# Minibinder substitutions against a polymerase beta nucleotidyltransferase domain-containing protein

Target, from Candidatus Anoxychlamydiales bacterium: MDKINIAKELILKEIPDVMAIYIFGSYASQTQGEKSDIDLAILHDKKISKEYLWNLSQKIATKVQLEIDLIDLLEASTVFAFQIINEGKLLYSSDEKNRAIYENSIDSMYLDLNEMRKDIIENIKKRKEVY

Starting 94-residue binder: SNELLEDIKLLRAYIKLNVPEDVAKKLEPYLEKAIELAEKIGKPSYSREELKKALDEFADKVVELFDNDDSVEKDVKDRTKRFANHLKHMVPPQ

Predicted starting complex, target first:
Amino acid sequence: MDKINIAKELILKEIPDVMAIYIFGSYASQTQGEKSDIDLAILHDKKISKEYLWNLSQKIATKVQLEIDLIDLLEASTVFAFQIINEGKLLYSSDEKNRAIYENSIDSMYLDLNEMRKDIIENIKKRKEVY
Amino acid sequence: SNELLEDIKLLRAYIKLNVPEDVAKKLEPYLEKAIELAEKIGKPSYSREELKKALDEFADKVVELFDNDDSVEKDVKDRTKRFANHLKHMVPPQ
């Protein structure tokens, strides 16, 4: 609890206009051990450089004495982003309207992907069966 | 599990079955490049930027070929274009 709040506060200090912060992985599913990594994701209007995020994650890791995985949701794959928003927990939001728009977009992209996979697989099976 | 690699291969199979051979052959080099790069996912040699570029080039080539062709059914064109665009959004981080 204190370590997660410290991480959140450091993110807010360094990225004060962040739109949302999610926690995922073992801490979100409550399967964490004493030394488990803290897995965090941020949603922001603009892409944030990988170097900046890595530096921030190391600053947090030093403070809380745990490894920190810090993900930019705009750089995540659709599948990974879908997992984070649907299996993770929201720690902070400054813009609920745009957060909801983002989540709906990811959910829609993931569902459309699965529909297309299903249709393509069905087409391939029918073609092979006709042979 | 390498979902992107499996989806690229799935689209390759779909194209082979539904797109006329003379058009499909023009896409093969792009698919082969994307597969080669996607096979590196999870390995030190993986380059996110190279894979994104390869998938962008594939999607662009699909549009180029399909917009100038009357031999491919419209629903096959639409599905191939849509799935190619989804692949670009599935590229995992470095």

The site is mostly helical. Target Met109, Leu113, Met116, Ile120, Ile121 and Ile124 form a hydrophobic strip, bordered by charged Asp112, Arg117, Arg127 and Lys128. Binder helix 4 covers the Met109 end and helix 1 the Ile124 end, while helix 3 approaches target Lys50 and Glu75. All structures and binding outcomes here are computed, and none comes from an experiment.

Each variant changes the running best binder, initially the starting design, and only predicted improvements are carried forward.

## The hydrophobic strip

The Leu10→Pro + Ala13→Asn + Arg48→Lys variant should bind far less tightly than the running best. Binder Leu10 lies against target Arg117, Ile120 and Ile121. Proline probably distorts helix 1, and in a changed pose it meets target Leu113 and Arg117, while Asn13 meets target Ile120. Lys48 keeps the charge but loses arginine's bonds to target Glu75.

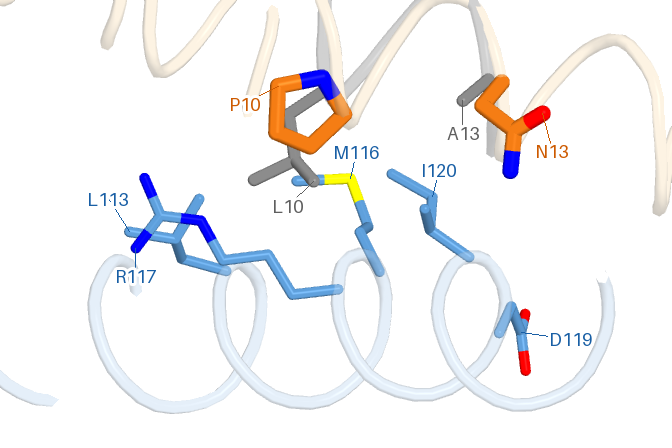
Leu10→Pro + Ala13→Asn near target Leu113, Arg117 and Ile120, with the old binder laid onto the new pose (old side chains gray, new orange, target blue). Each close-up shows one of several predicted models, with close polar atoms joined by dashes; the discussion ignores those that don't recur across predictions.

According to the prediction, Ala13→Ile + Met90→His binds worse than the running best. Ile13 rests on target Ile124, which alanine only grazed. In the binder's terminal loop, His90 keeps target Leu113 and adds Thr78. The added contacts do not explain the loss, though a polar ring may suit that leucine poorly.

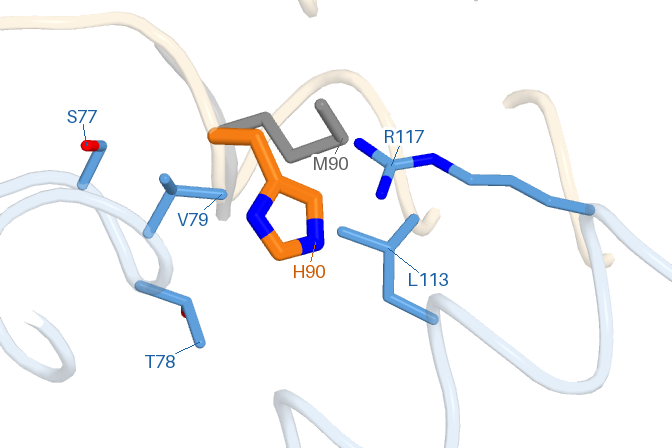
Met90→His beside target Thr78 and Leu113.

Tyr14→Pro + Leu17→Gly + Arg48→Ile + Arg82→His counts as a large predicted loss. No reliable complex emerges. Binder Tyr14 and Leu17 ordinarily cover target Ile120 and Ile124, and their replacements both tend to destabilize helices. The arginines that pair with target Glu75 and Asp112 go too.

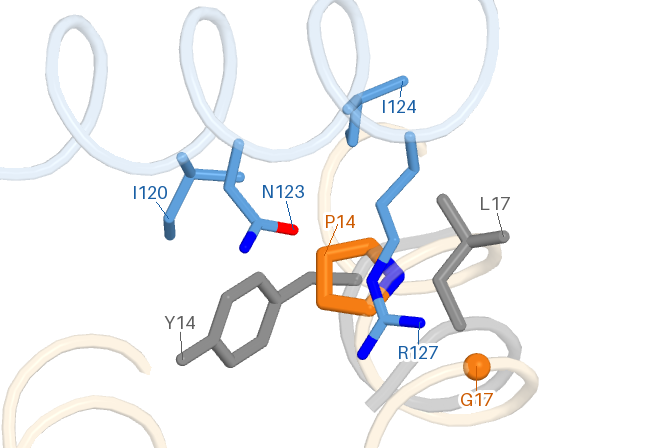
Tyr14→Pro + Leu17→Gly laid onto the earlier pose, near target Ile120, Ile124 and Arg127.

## Helix 4 and target Asp112

For Arg79→Tyr + His86→Phe, the computed consequence is weaker binding. Tyr79 keeps target Ile120 and adds Met116 and Asp119. Phe86, however, cannot make histidine's hydrogen bond to target Asp112, and both it and binder Phe83 lose target Leu113. These losses may outweigh the new packing.

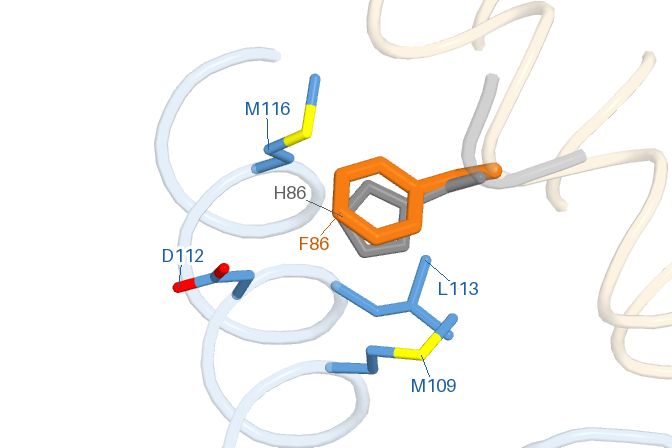
His86→Phe among target Met109, Asp112, Leu113 and Met116.

Following Arg82→Leu + His86→Gln, predicted affinity decreases. Both new side chains touch only target Met116. The salt bridge and hydrogen bond to target Asp112 disappear, along with histidine's packing against target Met109 and Leu113, suggesting that this patch needs polar partners as well as cover.

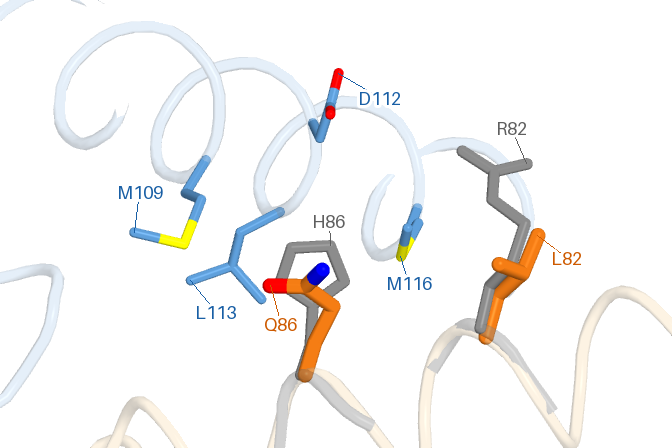
Arg82→Leu + His86→Gln near target Asp112 and Met116.

## The ends of the strip and the Thr78 region

With Asp7→Gln + Tyr14→Ile + Asn18→Glu + His89→Leu, the modelled interaction suffers badly. In the running best, Asp7 pairs with target Arg117, Tyr14 covers target Ile120, Asn18 hydrogen-bonds to target Asn123 and Arg127, and His89 bonds to target Thr78. The variant cannot be placed with confidence, so the cause is unresolved.

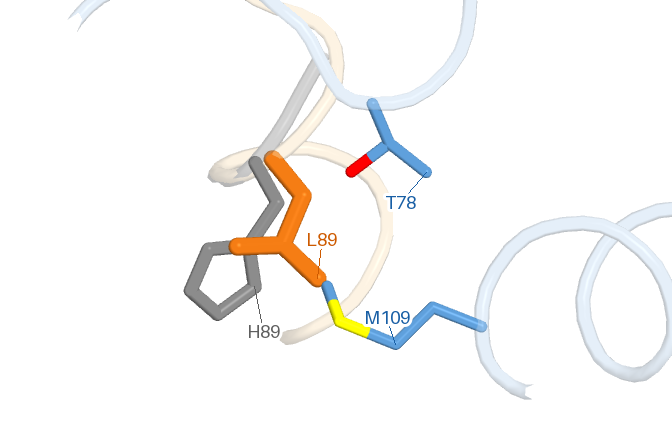
His89→Leu laid onto the earlier pose, beside target Thr78 and Met109.

The Tyr14→Trp + Leu17→Tyr + Val91→Gln variant should bind far more weakly than the running best. Its position on the target is uncertain. Larger rings on helix 1 may crowd target Ile120 and Ile124, whereas binder Val91 has only a glancing contact with target Ser77 to lose.

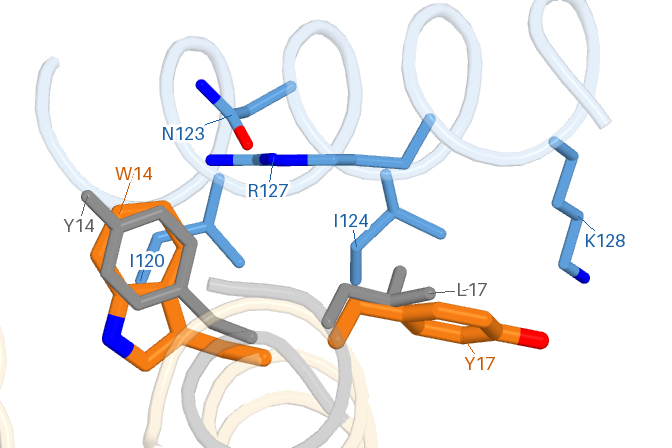
Tyr14→Trp + Leu17→Tyr with target Ile120, Asn123, Ile124 and Arg127.

The prediction has Ala13→Glu + His89→Arg binding better, and it becomes the running best. Glu13 reaches beyond alanine to lie along target Ile124 and form a salt bridge with Lys128. Binder Leu10 also gains target Ile124. Arg89 retains the backbone-to-backbone hydrogen bond with target Thr78 and the contact with Met109. The new charge pair is a plausible cause, but neither substitution is tested alone.

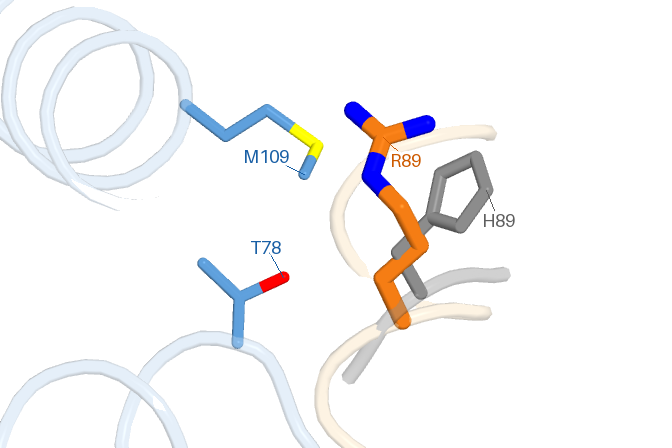
His89→Arg beside target Thr78 and Met109.

Met90→Thr + Pro93→Ile rates as a loss for predicted binding. Ile93 finds a new contact at target Ala76, but the short Thr90 only skims target Leu113, which binder Phe83 and His86 also lose. Uncovering that leucine probably costs more than the loop gains.

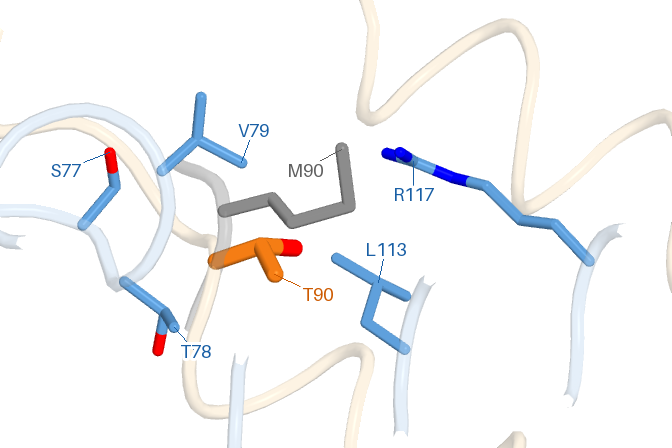
Met90→Thr near target Ser77, Thr78 and Leu113.

For Asp7→Tyr + Leu10→Tyr + His86→Val, the expected result is a large drop in binding. There is no dependable pose to inspect. The substitutions remove polar partners of target Arg117 and Asp112, and put a bulky ring where leucine fits against target Ile120, Ile121 and Ile124.

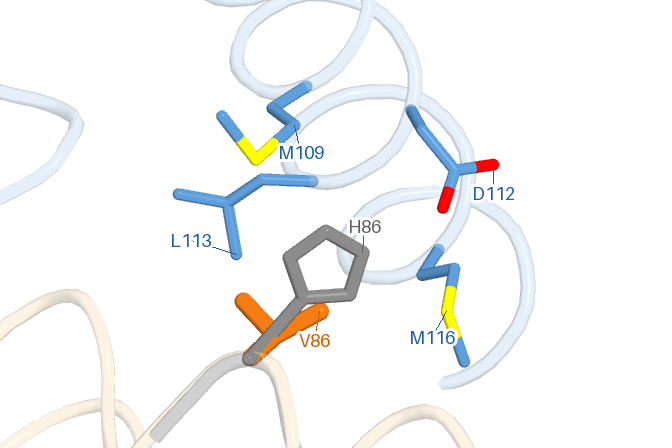
His86→Val laid onto the earlier pose, among target Met109, Asp112, Leu113 and Met116.

## The polar rim and the central packing

After Tyr14→Phe + Asn18→Asp + Arg48→Pro, computed affinity falls sharply. Phe14 preserves tyrosine's packing, and Asp18 keeps the hydrogen bond to target Asn123 while adding a salt bridge to Arg127. Pro48 loses target Glu75 and may disturb helix 3. That could explain the fall despite new salt bridges elsewhere, although the helix 1 substitutions may share the blame.

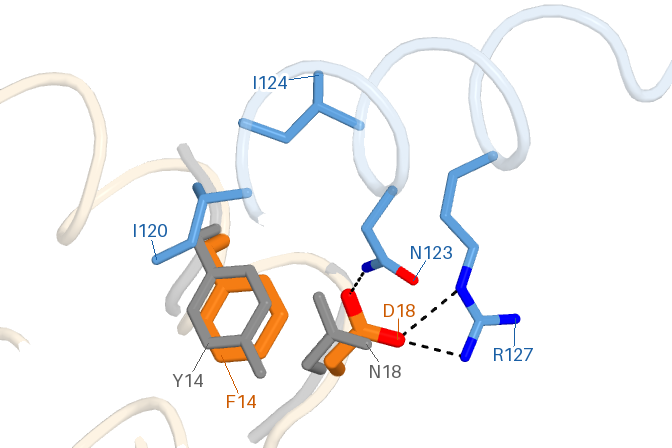
Tyr14→Phe + Asn18→Asp near target Ile120, Asn123 and Arg127.

With Arg79→Met + Met90→Leu + Val91→Thr, the predicted interaction benefits, and all three join the running best. Met79 keeps target Ile120 and adds Met116, placing an uncharged, flexible chain on the hydrophobic strip. Leu90 still covers target Leu113, and Thr91, like valine, just brushes target Ser77. A better nonpolar fit is likely, though the credit cannot be divided.

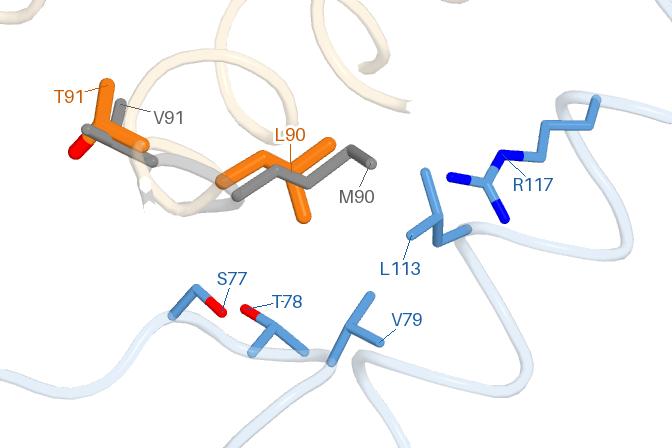
Met90→Leu + Val91→Thr beside target Ser77, Thr78 and Leu113.

The Leu10→Ile + Glu13→Ser + Tyr14→Thr + Arg82→Asn variant should bind much less tightly than the running best. No convincing arrangement is found. The binder gives up the charges that pair with target Lys128 and Asp112, and beta-branched residues may both weaken helix 1 and fit target Ile120 poorly.

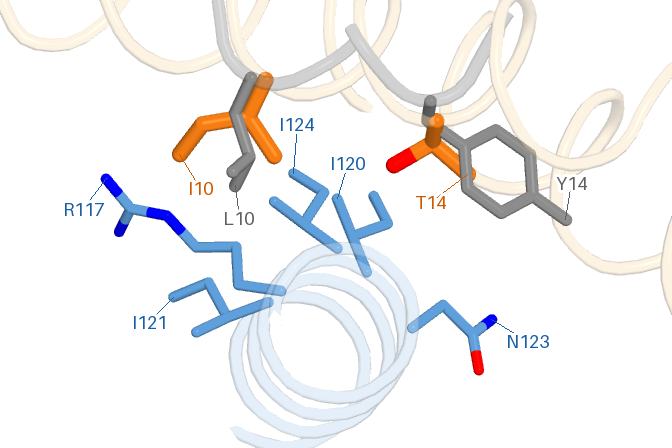
Leu10→Ile + Tyr14→Thr with target Ile120, Ile121, Asn123 and Ile124.

By the prediction, Glu21→Lys + Ser47→Asp + Thr80→Ile + Pro93→Asn binds better, and it becomes the running best. Binder positions 21, 47 and 80 make no lasting target contact before or after, and Asn93 only grazes target Ile71 and Phe80. The gain may be indirect: on helix 3, Glu49 now pairs with target Lys50 and Lys52 with target Glu75, although binder Glu49 also nears that glutamate's like charge.

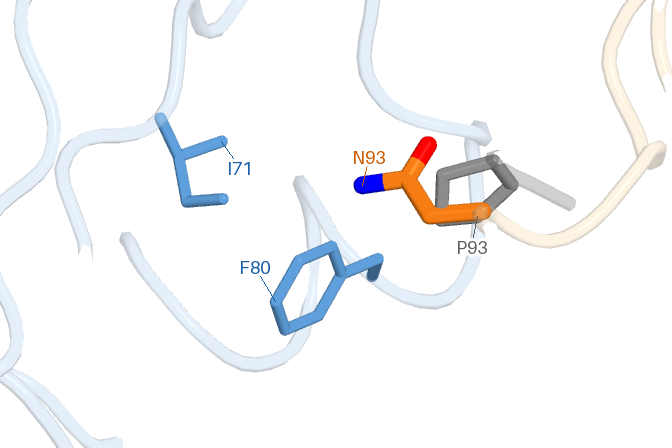
Pro93→Asn near target Ile71 and Phe80.

## Around binder Phe83

Glu13→Met + Met79→Leu + Phe83→Leu amounts to a large loss in predicted binding. The binder shifts. Met13 meets target Ile120 in place of Ile124 and Lys128, losing the salt bridge. Leu79 moves from target Met116 and Ile120 to acidic Asp112 and Glu115, seemingly a poor match, and Leu83 lacks phenylalanine's reach to target Arg117 and Ile120.

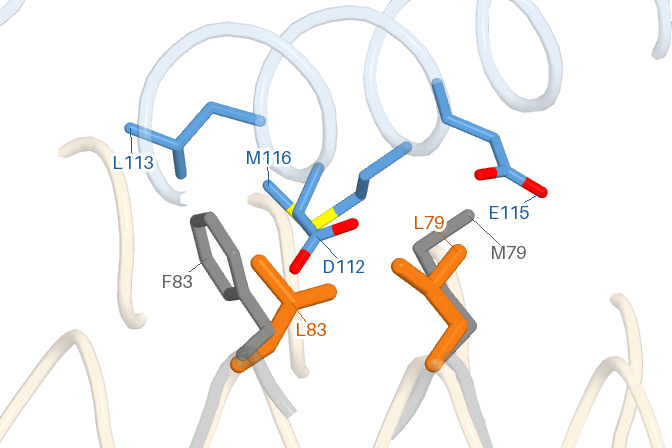
Met79→Leu + Phe83→Leu near target Asp112, Leu113, Glu115 and Met116, with the old binder laid onto the new pose.

For Tyr14→Phe + Phe83→Glu, the computed consequence is far weaker binding. No trustworthy pose results. Glutamate puts a charge where the ring lies against target Leu113, Met116, Arg117 and Ile120, and burying it is probably costly. Phe14 appears only in variants that fare badly, so losing the hydroxyl cannot be assumed harmless.

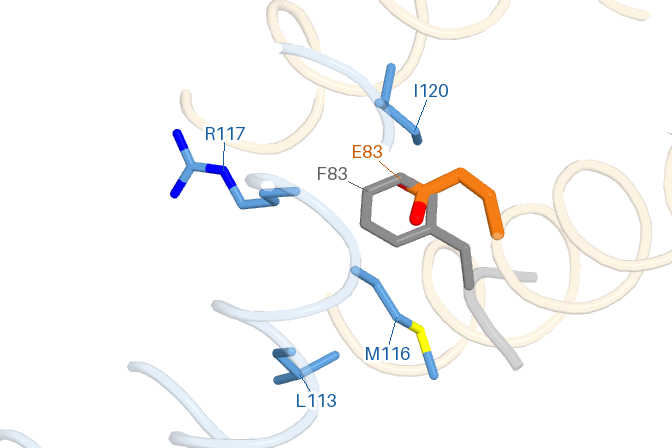
Phe83→Glu with target Leu113, Met116, Arg117 and Ile120.

## The whole interface

The best design carries Ala13→Glu + Glu21→Lys + Ser47→Asp + Arg79→Met + Thr80→Ile + His89→Arg + Met90→Leu + Val91→Thr + Pro93→Asn. It is predicted to bind far better than the start, with a confidently modelled interface.

Final sequence: SNELLEDIKLLREYIKLNVPKDVAKKLEPYLEKAIELAEKIGKPSYDREELKKALDEFADKVVELFDNDDSVEKDVKDMIKRFANHLKRLTPNQ

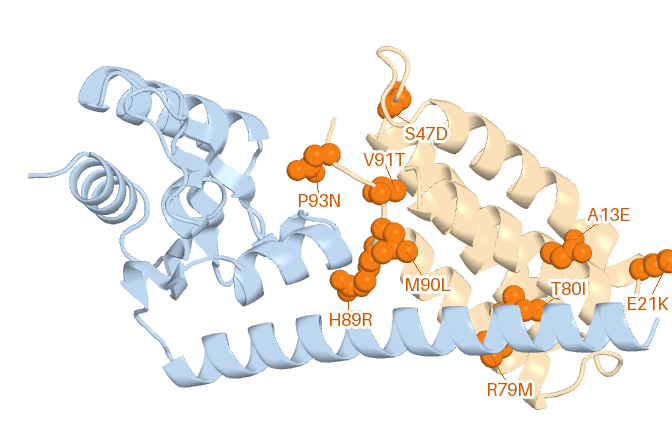
The final complex, with the target pale blue, the binder pale orange and side chains that differ from the start as orange spheres.

The predictions favor continuous cover of the target's hydrophobic strip: leucines at binder positions 10, 17 and 90, aromatic Tyr14 and Phe83, and flexible Met79. Around this core they favor matched polar partners. Binder Glu3 and Asp7 face target Arg117, Glu13 faces target Lys128, and Asn18 bonds to target Asn123 and Arg127. Binder Arg82 and His86 engage target Asp112, the charges on helix 3 pair with target Lys50 and Glu75, and the binder backbone at 89 bonds to target Thr78.

Because substitutions come in groups, rules for single positions remain inferences. The predictions disfavor proline or glycine in the contacting helices, bulkier rings on helix 1, a charge at binder position 83, polar replacements at 90, and leaving target Asp112 or Leu113 with fewer partners.